# Fitting a helical minibinder to a putative nucleic acid-binding protein

A tryptophan presents its broad indole ring from a helix of the target, a putative nucleic acid-binding protein from bacteria. Alanines, leucines and tyrosines extend the nonpolar surface around it, and charged side chains line the edges. The binder is a helical protein of 75 residues. All structures and effects on binding described here are model predictions, and experiments might show otherwise.

Target sequence: MNSERTFVDTNILFYAYDSGSDDPRNEIAREVLADLWDREVGLLSTQVLQEFYSVATRKFKTKLSPAELRRIIALYSEWCIRDTDPLMVLNASFLAEQHTVSWYDALIIEAASRSGAKYLLTEDLQHGRDFCGLEIRNPFLELGDRATV

Starting binder sequence: MDEEEREYYEALEELLEEVDYEEMLDYMIELLQTPAGRKVVRKFLRKNPDAFFNLPANAREASRKRAAEATEEEQ

Each trial mutates the baseline, the best binder so far, which at first is the starting design.

## Trial 1: D26M and L45M

Together, D26M and L45M are predicted to destabilize the complex severely. In the baseline, the binder's Asp26 in helix 2 forms a salt bridge with target Arg71, while Leu45 in helix 3 rests on target Ala34 and Trp37. The mutant has no reliable binding mode. Methionine removes the charge at one position and adds flexibility at the other, and either could be responsible.

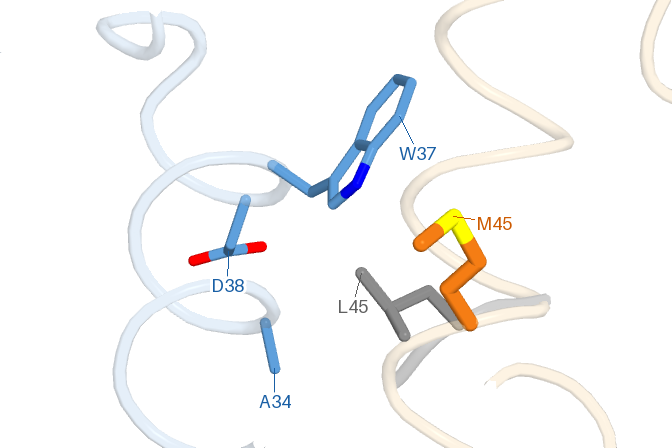
L45M beside target Ala34, Trp37 and Asp38, with the old side chain gray, the new one orange and target residues blue, as in all close-ups. Dashes in these pictures mark polar contacts in a single prediction; some don't hold up in repeat predictions, and the text doesn't count them.

## Trial 2: L32R and F53R

The pair L32R and F53R brings a large predicted loss. Leu32, in binder helix 2, covers target Trp37 and Leu75. Phe53, in helix 4, nestles among target Ala16, Tyr17, Arg30, Leu33 and Ala34. The arginine variant cannot be placed with confidence, plausibly because charged groups are costly to bury against such nonpolar surfaces.

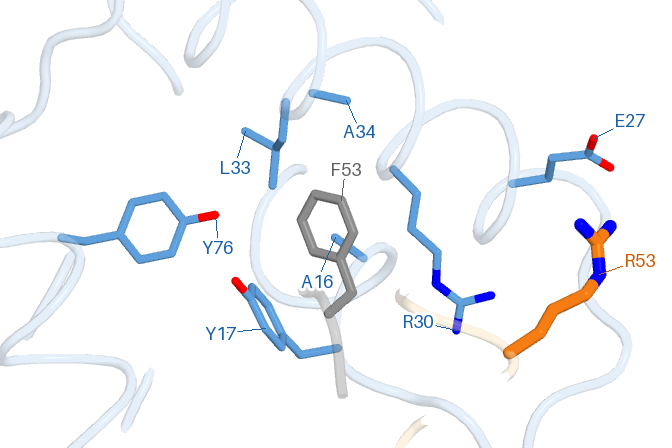
F53R laid onto the earlier design's pose, near target Ala16, Tyr17, Arg30, Leu33 and Ala34.

## Trial 3: R46Y

R46Y comes out far behind in the prediction. The binder's Arg46 reaches from helix 3 to pair with target Asp38. Tyrosine can donate a hydrogen bond but offers no positive charge, and the pose becomes uncertain, suggesting that this salt bridge helps position the binder.

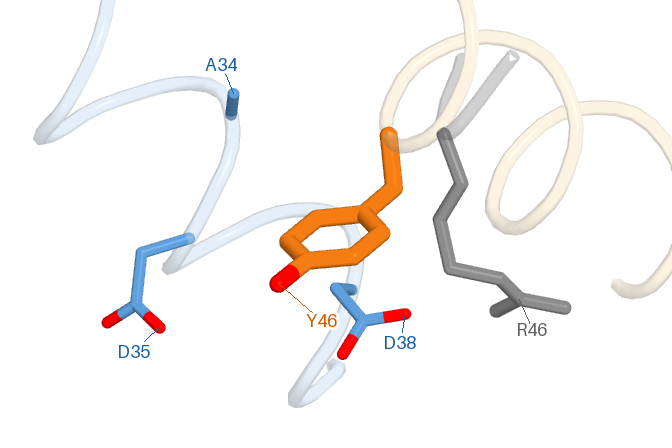
R46Y near target Ala34, Asp35 and Asp38.

## Trial 4: E22W and L25D

Combining E22W with L25D is predicted to be highly damaging. Both binder positions lie in helix 2 against target Arg71, and Glu22 forms a salt bridge with it despite sitting near the like-charged target Glu68. No dependable arrangement emerges after mutation. The cause could be tryptophan's bulk and lack of charge, or the loss of leucine's nonpolar contact.

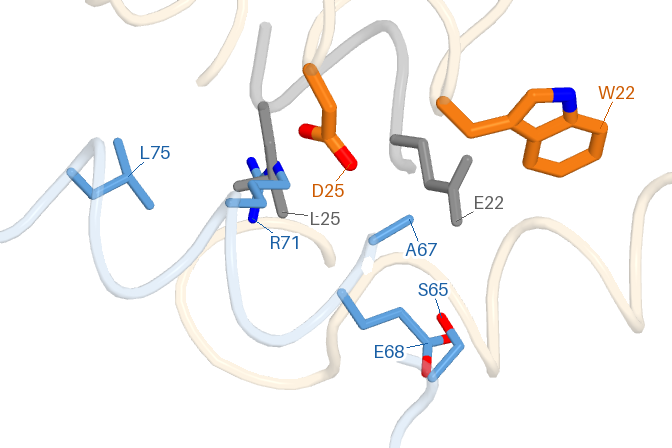
E22W and L25D near target Glu68, Arg71 and Leu75.

## Trial 5: F53L

F53L underperforms badly in silico. Leucine keeps this binder position hydrophobic, yet the model no longer settles on a pose. The hollow between target Ala16, Tyr17, Arg30, Leu33 and Ala34 appears to need the size and flat shape of the phenyl ring.

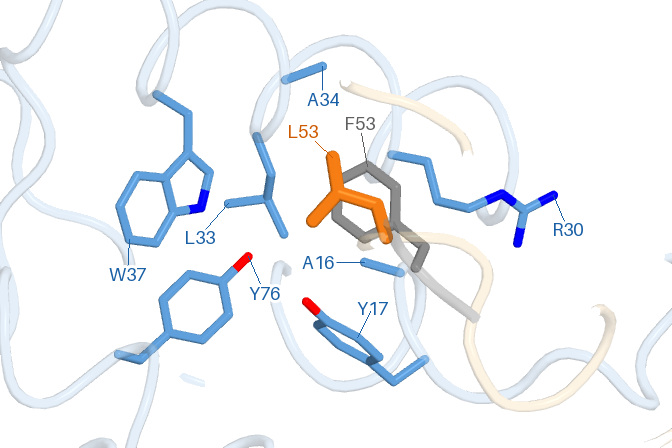
F53L among target Ala16, Tyr17, Arg30, Leu33 and Ala34.

## Trial 6: F52Y

F52Y is predicted to destabilize the complex greatly. Phe52, in binder helix 4, lies against target Trp37 and Leu75. Tyrosine adds only a hydroxyl, but the binder's placement becomes unreliable. That group may crowd its neighbours or be shielded from water without a hydrogen-bonding partner.

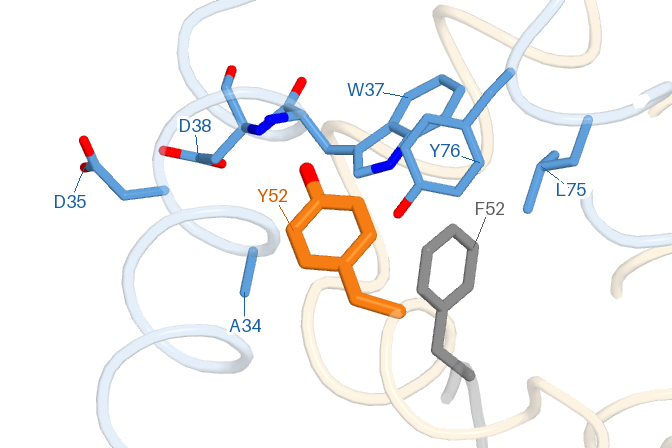
F52Y near target Trp37, Leu75 and Tyr76.

## Trial 7: I29L

A large predicted loss follows I29L. From helix 2, the binder's Ile29 fits against target Arg71, Ala74 and Leu75. Leucine has the same volume but branches farther from the backbone, and it yields no trustworthy pose. Shape probably matters here as well as hydrophobicity.

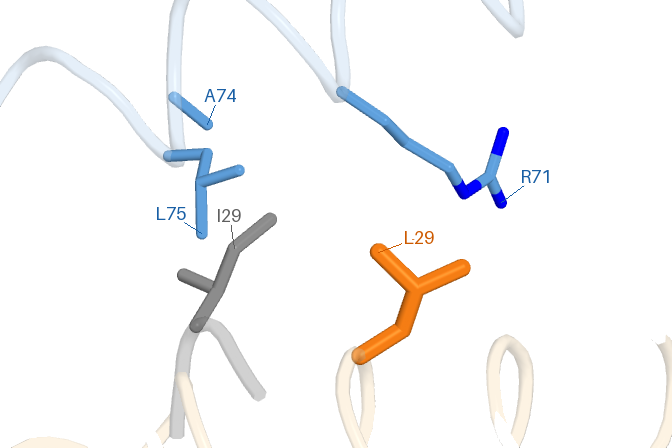
I29L laid onto the earlier design's pose, beside target Arg71, Ala74 and Leu75.

## Trial 8: L55V

L55V comes out behind in the prediction, though by less than the preceding mutations. Leu55, in binder helix 4, touches target Tyr17 and Leu64. With valine, the binding mode is unresolved. The shorter side chain may fit this surface less well, or its lower helix propensity may unsettle the binder.

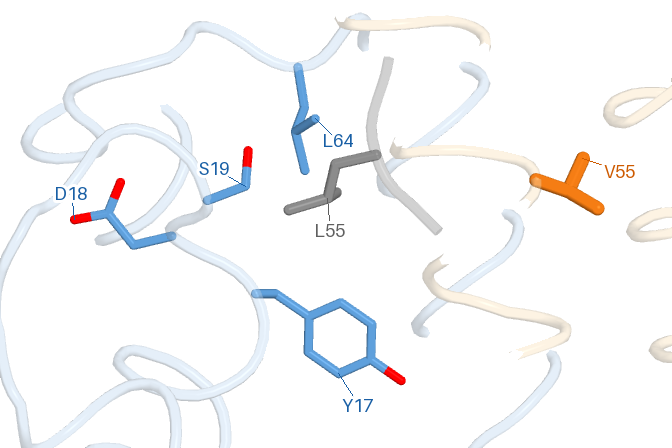
L55V laid onto the earlier design's pose, near target Tyr17, Ser19 and Leu64.

## Trial 9: I29F and R42Y

I29F with R42Y is predicted to be very damaging. Phenylalanine enlarges the binder side chain facing target Arg71, Ala74 and Leu75. Tyrosine replaces Arg42 of helix 3, which lies along target Asp38 and forms a salt bridge with Glu40. The model finds no convincing complex, and crowding cannot be separated from lost charge as the cause.

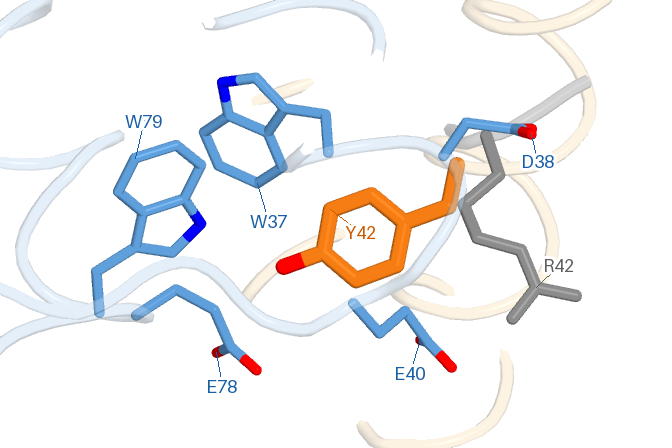
R42Y laid onto the earlier design's pose, near target Trp37, Asp38 and Glu40.

## Trial 10: R42K

R42K falls far behind the baseline in silico. Lysine preserves the binder's positive charge opposite target Asp38 and Glu40, but the pose is still in doubt. Charge alone thus seems insufficient, and arginine's reach and broad, hydrogen-bonding guanidinium group may be needed.

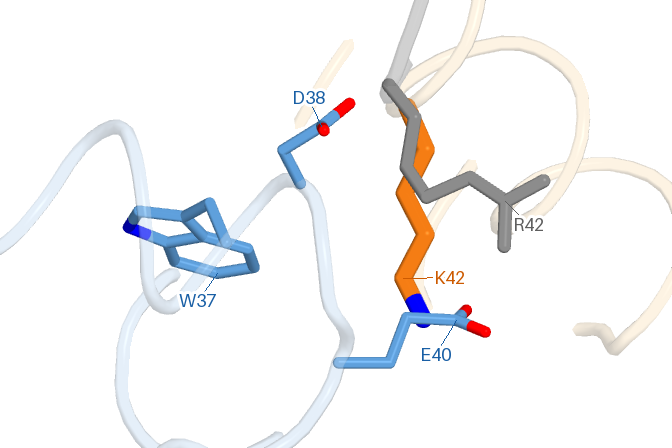
R42K laid onto the earlier design's pose, beside target Trp37, Asp38 and Glu40.

## Trial 11: D26E

For D26E, the predicted loss is large. Glutamate could in principle replace the binder's Asp26 in pairing with target Arg71, yet no well-defined binding mode results. Its extra methylene may misplace the carboxylate, implying that this salt bridge depends on geometry as well as charge.

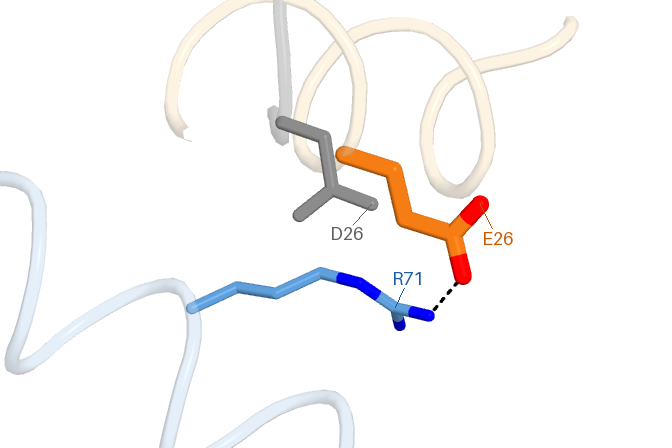
D26E opposite target Arg71.

## Trial 12: F53W and L55Y

F53W and L55Y jointly underperform by a wide margin in silico. Both enlarge side chains on binder helix 4, one in the hollow beside target Leu33 and Ala34, the other at the contact with Tyr17 and Leu64. The binder's position becomes uncertain. The indole may overfill the hollow, although the tyrosine could equally be at fault.

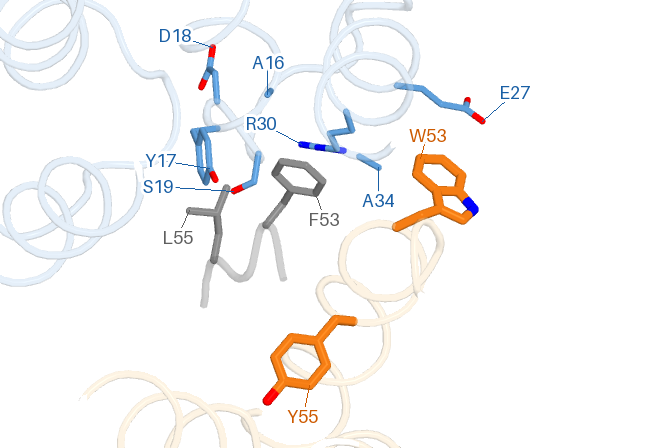
F53W and L55Y laid onto the earlier design's pose, near target Ala16, Tyr17, Ser19, Arg30 and Ala34.

## Trial 13: L45I

L45I is predicted to stabilize the complex substantially. Isoleucine in binder helix 3 meets the same target residues as leucine did, Ala34 and Trp37. Elsewhere, the binder's Leu32 gains contact with target Glu78, and its Leu55 trades target Tyr17 and Leu64 for Arg30. These changes do not clearly explain the size of the gain, but branching next to the backbone may seat the helix more snugly. L45I enters the baseline.

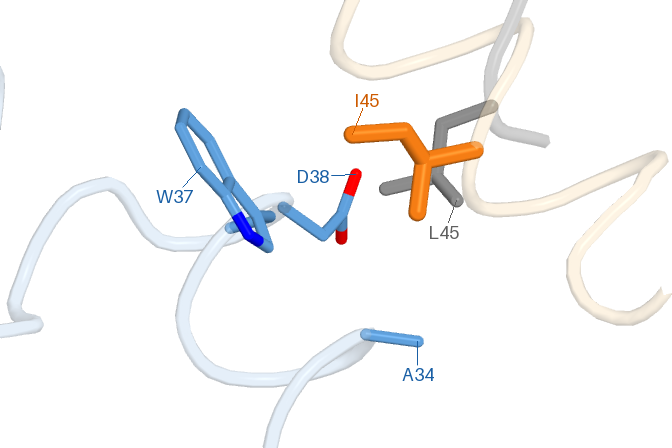
L45I beside target Ala34, Trp37 and Asp38.

## Trial 14: P56S and Q75E

P56S and Q75E are predicted to be tolerated, with essentially no net change. The binder's Pro56 in helix 4 only grazes target Ser19, and serine makes no lasting contact. Position 75, at the binder's C terminus, stays clear of the target as either residue. The binder's Arg42 also stops lying against target Asp38, without evident cost. Neither mutation is kept.

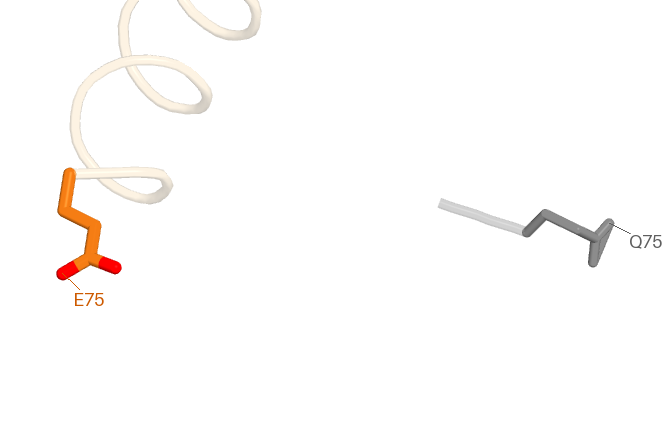
Q75E with the old binder laid onto the new pose and no target residue close enough to be drawn.

## Trial 15: E22D and L25M

E22D with L25M comes out far ahead in the prediction. In binder helix 2, Asp22 keeps the salt bridge with target Arg71 and no longer presses against Glu68, although the like charges remain close. Met25 takes over leucine's contact with Arg71.

The pose also shifts. The binder's Asp50 gains a salt bridge with target Arg30, its Asn54 a hydrogen bond to target Ser19, and its Leu32 a contact with target Leu75. Binder Leu55 leaves target Ser19 and Arg30. A shorter acid and a more pliable hydrophobic neighbour may allow this resettling, but neither can be credited alone. Both join L45I in the baseline.

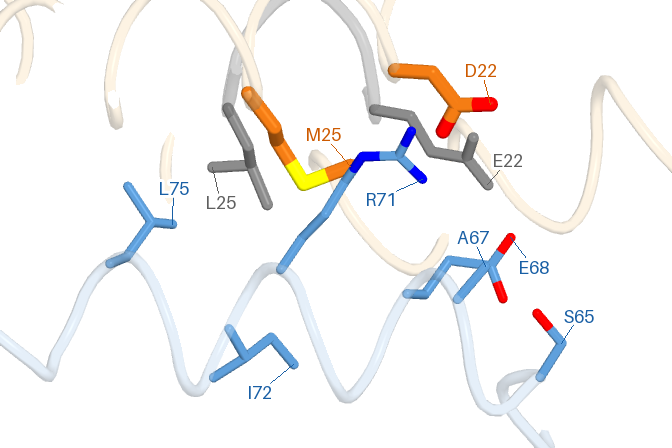
E22D and L25M near target Glu68, Arg71, Ile72 and Leu75.

## Trial 16: F53M

F53M is predicted to be severely damaging. The binder's phenyl ring still occupies the hollow beside target Tyr17 and Leu33 in the new baseline, and methionine in its place gives no credible pose. As with leucine, an aliphatic chain seems unable to fill the space as the rigid ring does.

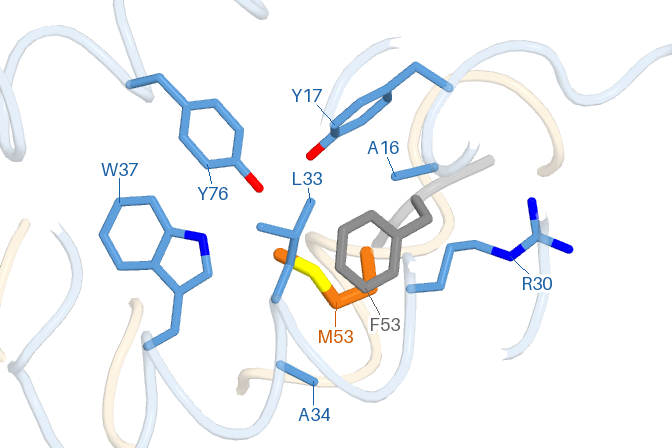
F53M among target Ala16, Tyr17, Arg30, Leu33 and Ala34.

## Trial 17: A57K and A59R

A57K and A59R produce a clear predicted loss. In binder helix 4, Ala57 brushes target Ser19 and Leu64, and Ala59 brushes target Glu68. Lys57 finds no steady partner, whereas Arg59 forms a salt bridge with Glu68. The binder's Leu55 and Pro56 also gain contact with target Arg30 and Ser19, respectively.

However, the binder-to-target links from Asp50 to Arg30, Asn54 to Ser19 and Phe53 to Ala34 disappear. The new ion pair apparently fails to repay these losses, and the baseline stands.

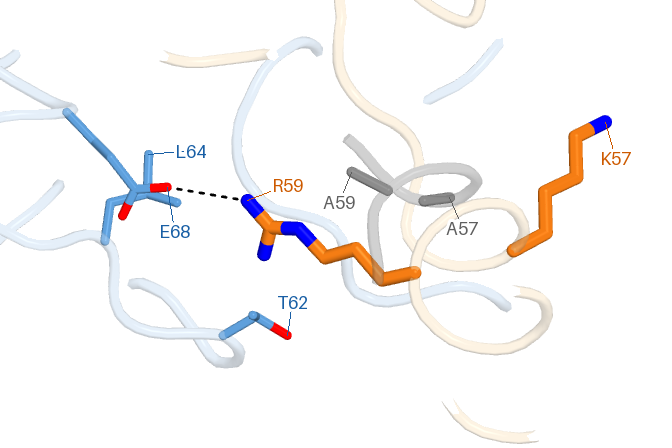
A57K and A59R with the old binder laid onto the new pose, near target Thr62, Leu64 and Glu68.

## The resulting design

The best design carries E22D, L25M and L45I. It far outperforms the starting binder in silico, and its interface is predicted with confidence.

Final binder sequence: MDEEEREYYEALEELLEEVDYDEMMDYMIELLQTPAGRKVVRKFIRKNPDAFFNLPANAREASRKRAAEATEEEQ

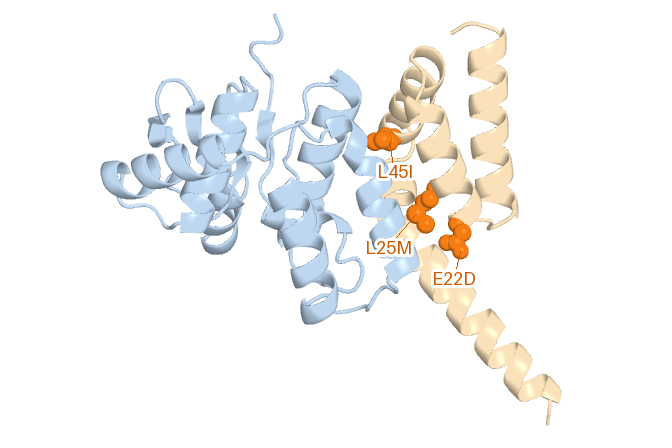
The whole final complex, with the target pale blue, the binder pale orange and side chains that differ from the start as orange spheres.

## What this target wants from a binder

The predictions favor a closely fitted nonpolar core. Binder Phe53 fills the hollow by target Tyr17 and Leu33, Phe52 and Leu32 cover target Trp37 and Leu75, and Ile29 meets target Arg71, Ala74 and Leu75. At binder position 45, isoleucine is preferred to leucine against target Ala34 and Trp37.

Around this core, the predictions favor complementary charges of the right length. Binder Asp22 and Asp26 engage target Arg71, with nonpolar Met25 alongside. Binder Arg42 and Arg46 pair with target Glu40 and Asp38. The final model also links binder Arg38 to target Glu78, Asp50 to Arg30, and Asn54 to Ser19 and Arg30, while binder Pro56, Arg60 and Arg64 line the target's Lys63 to Ile72 stretch. None of these further contacts is tested in isolation.

The predictions argue against aliphatic replacements for binder Phe53, a hydroxyl on Phe52, removal of the charge at position 46 and, less directly, charges in the core. Even conservative swaps such as I29L, R42K and D26E fare poorly, and an added salt bridge is no sure gain when established contacts are lost with it.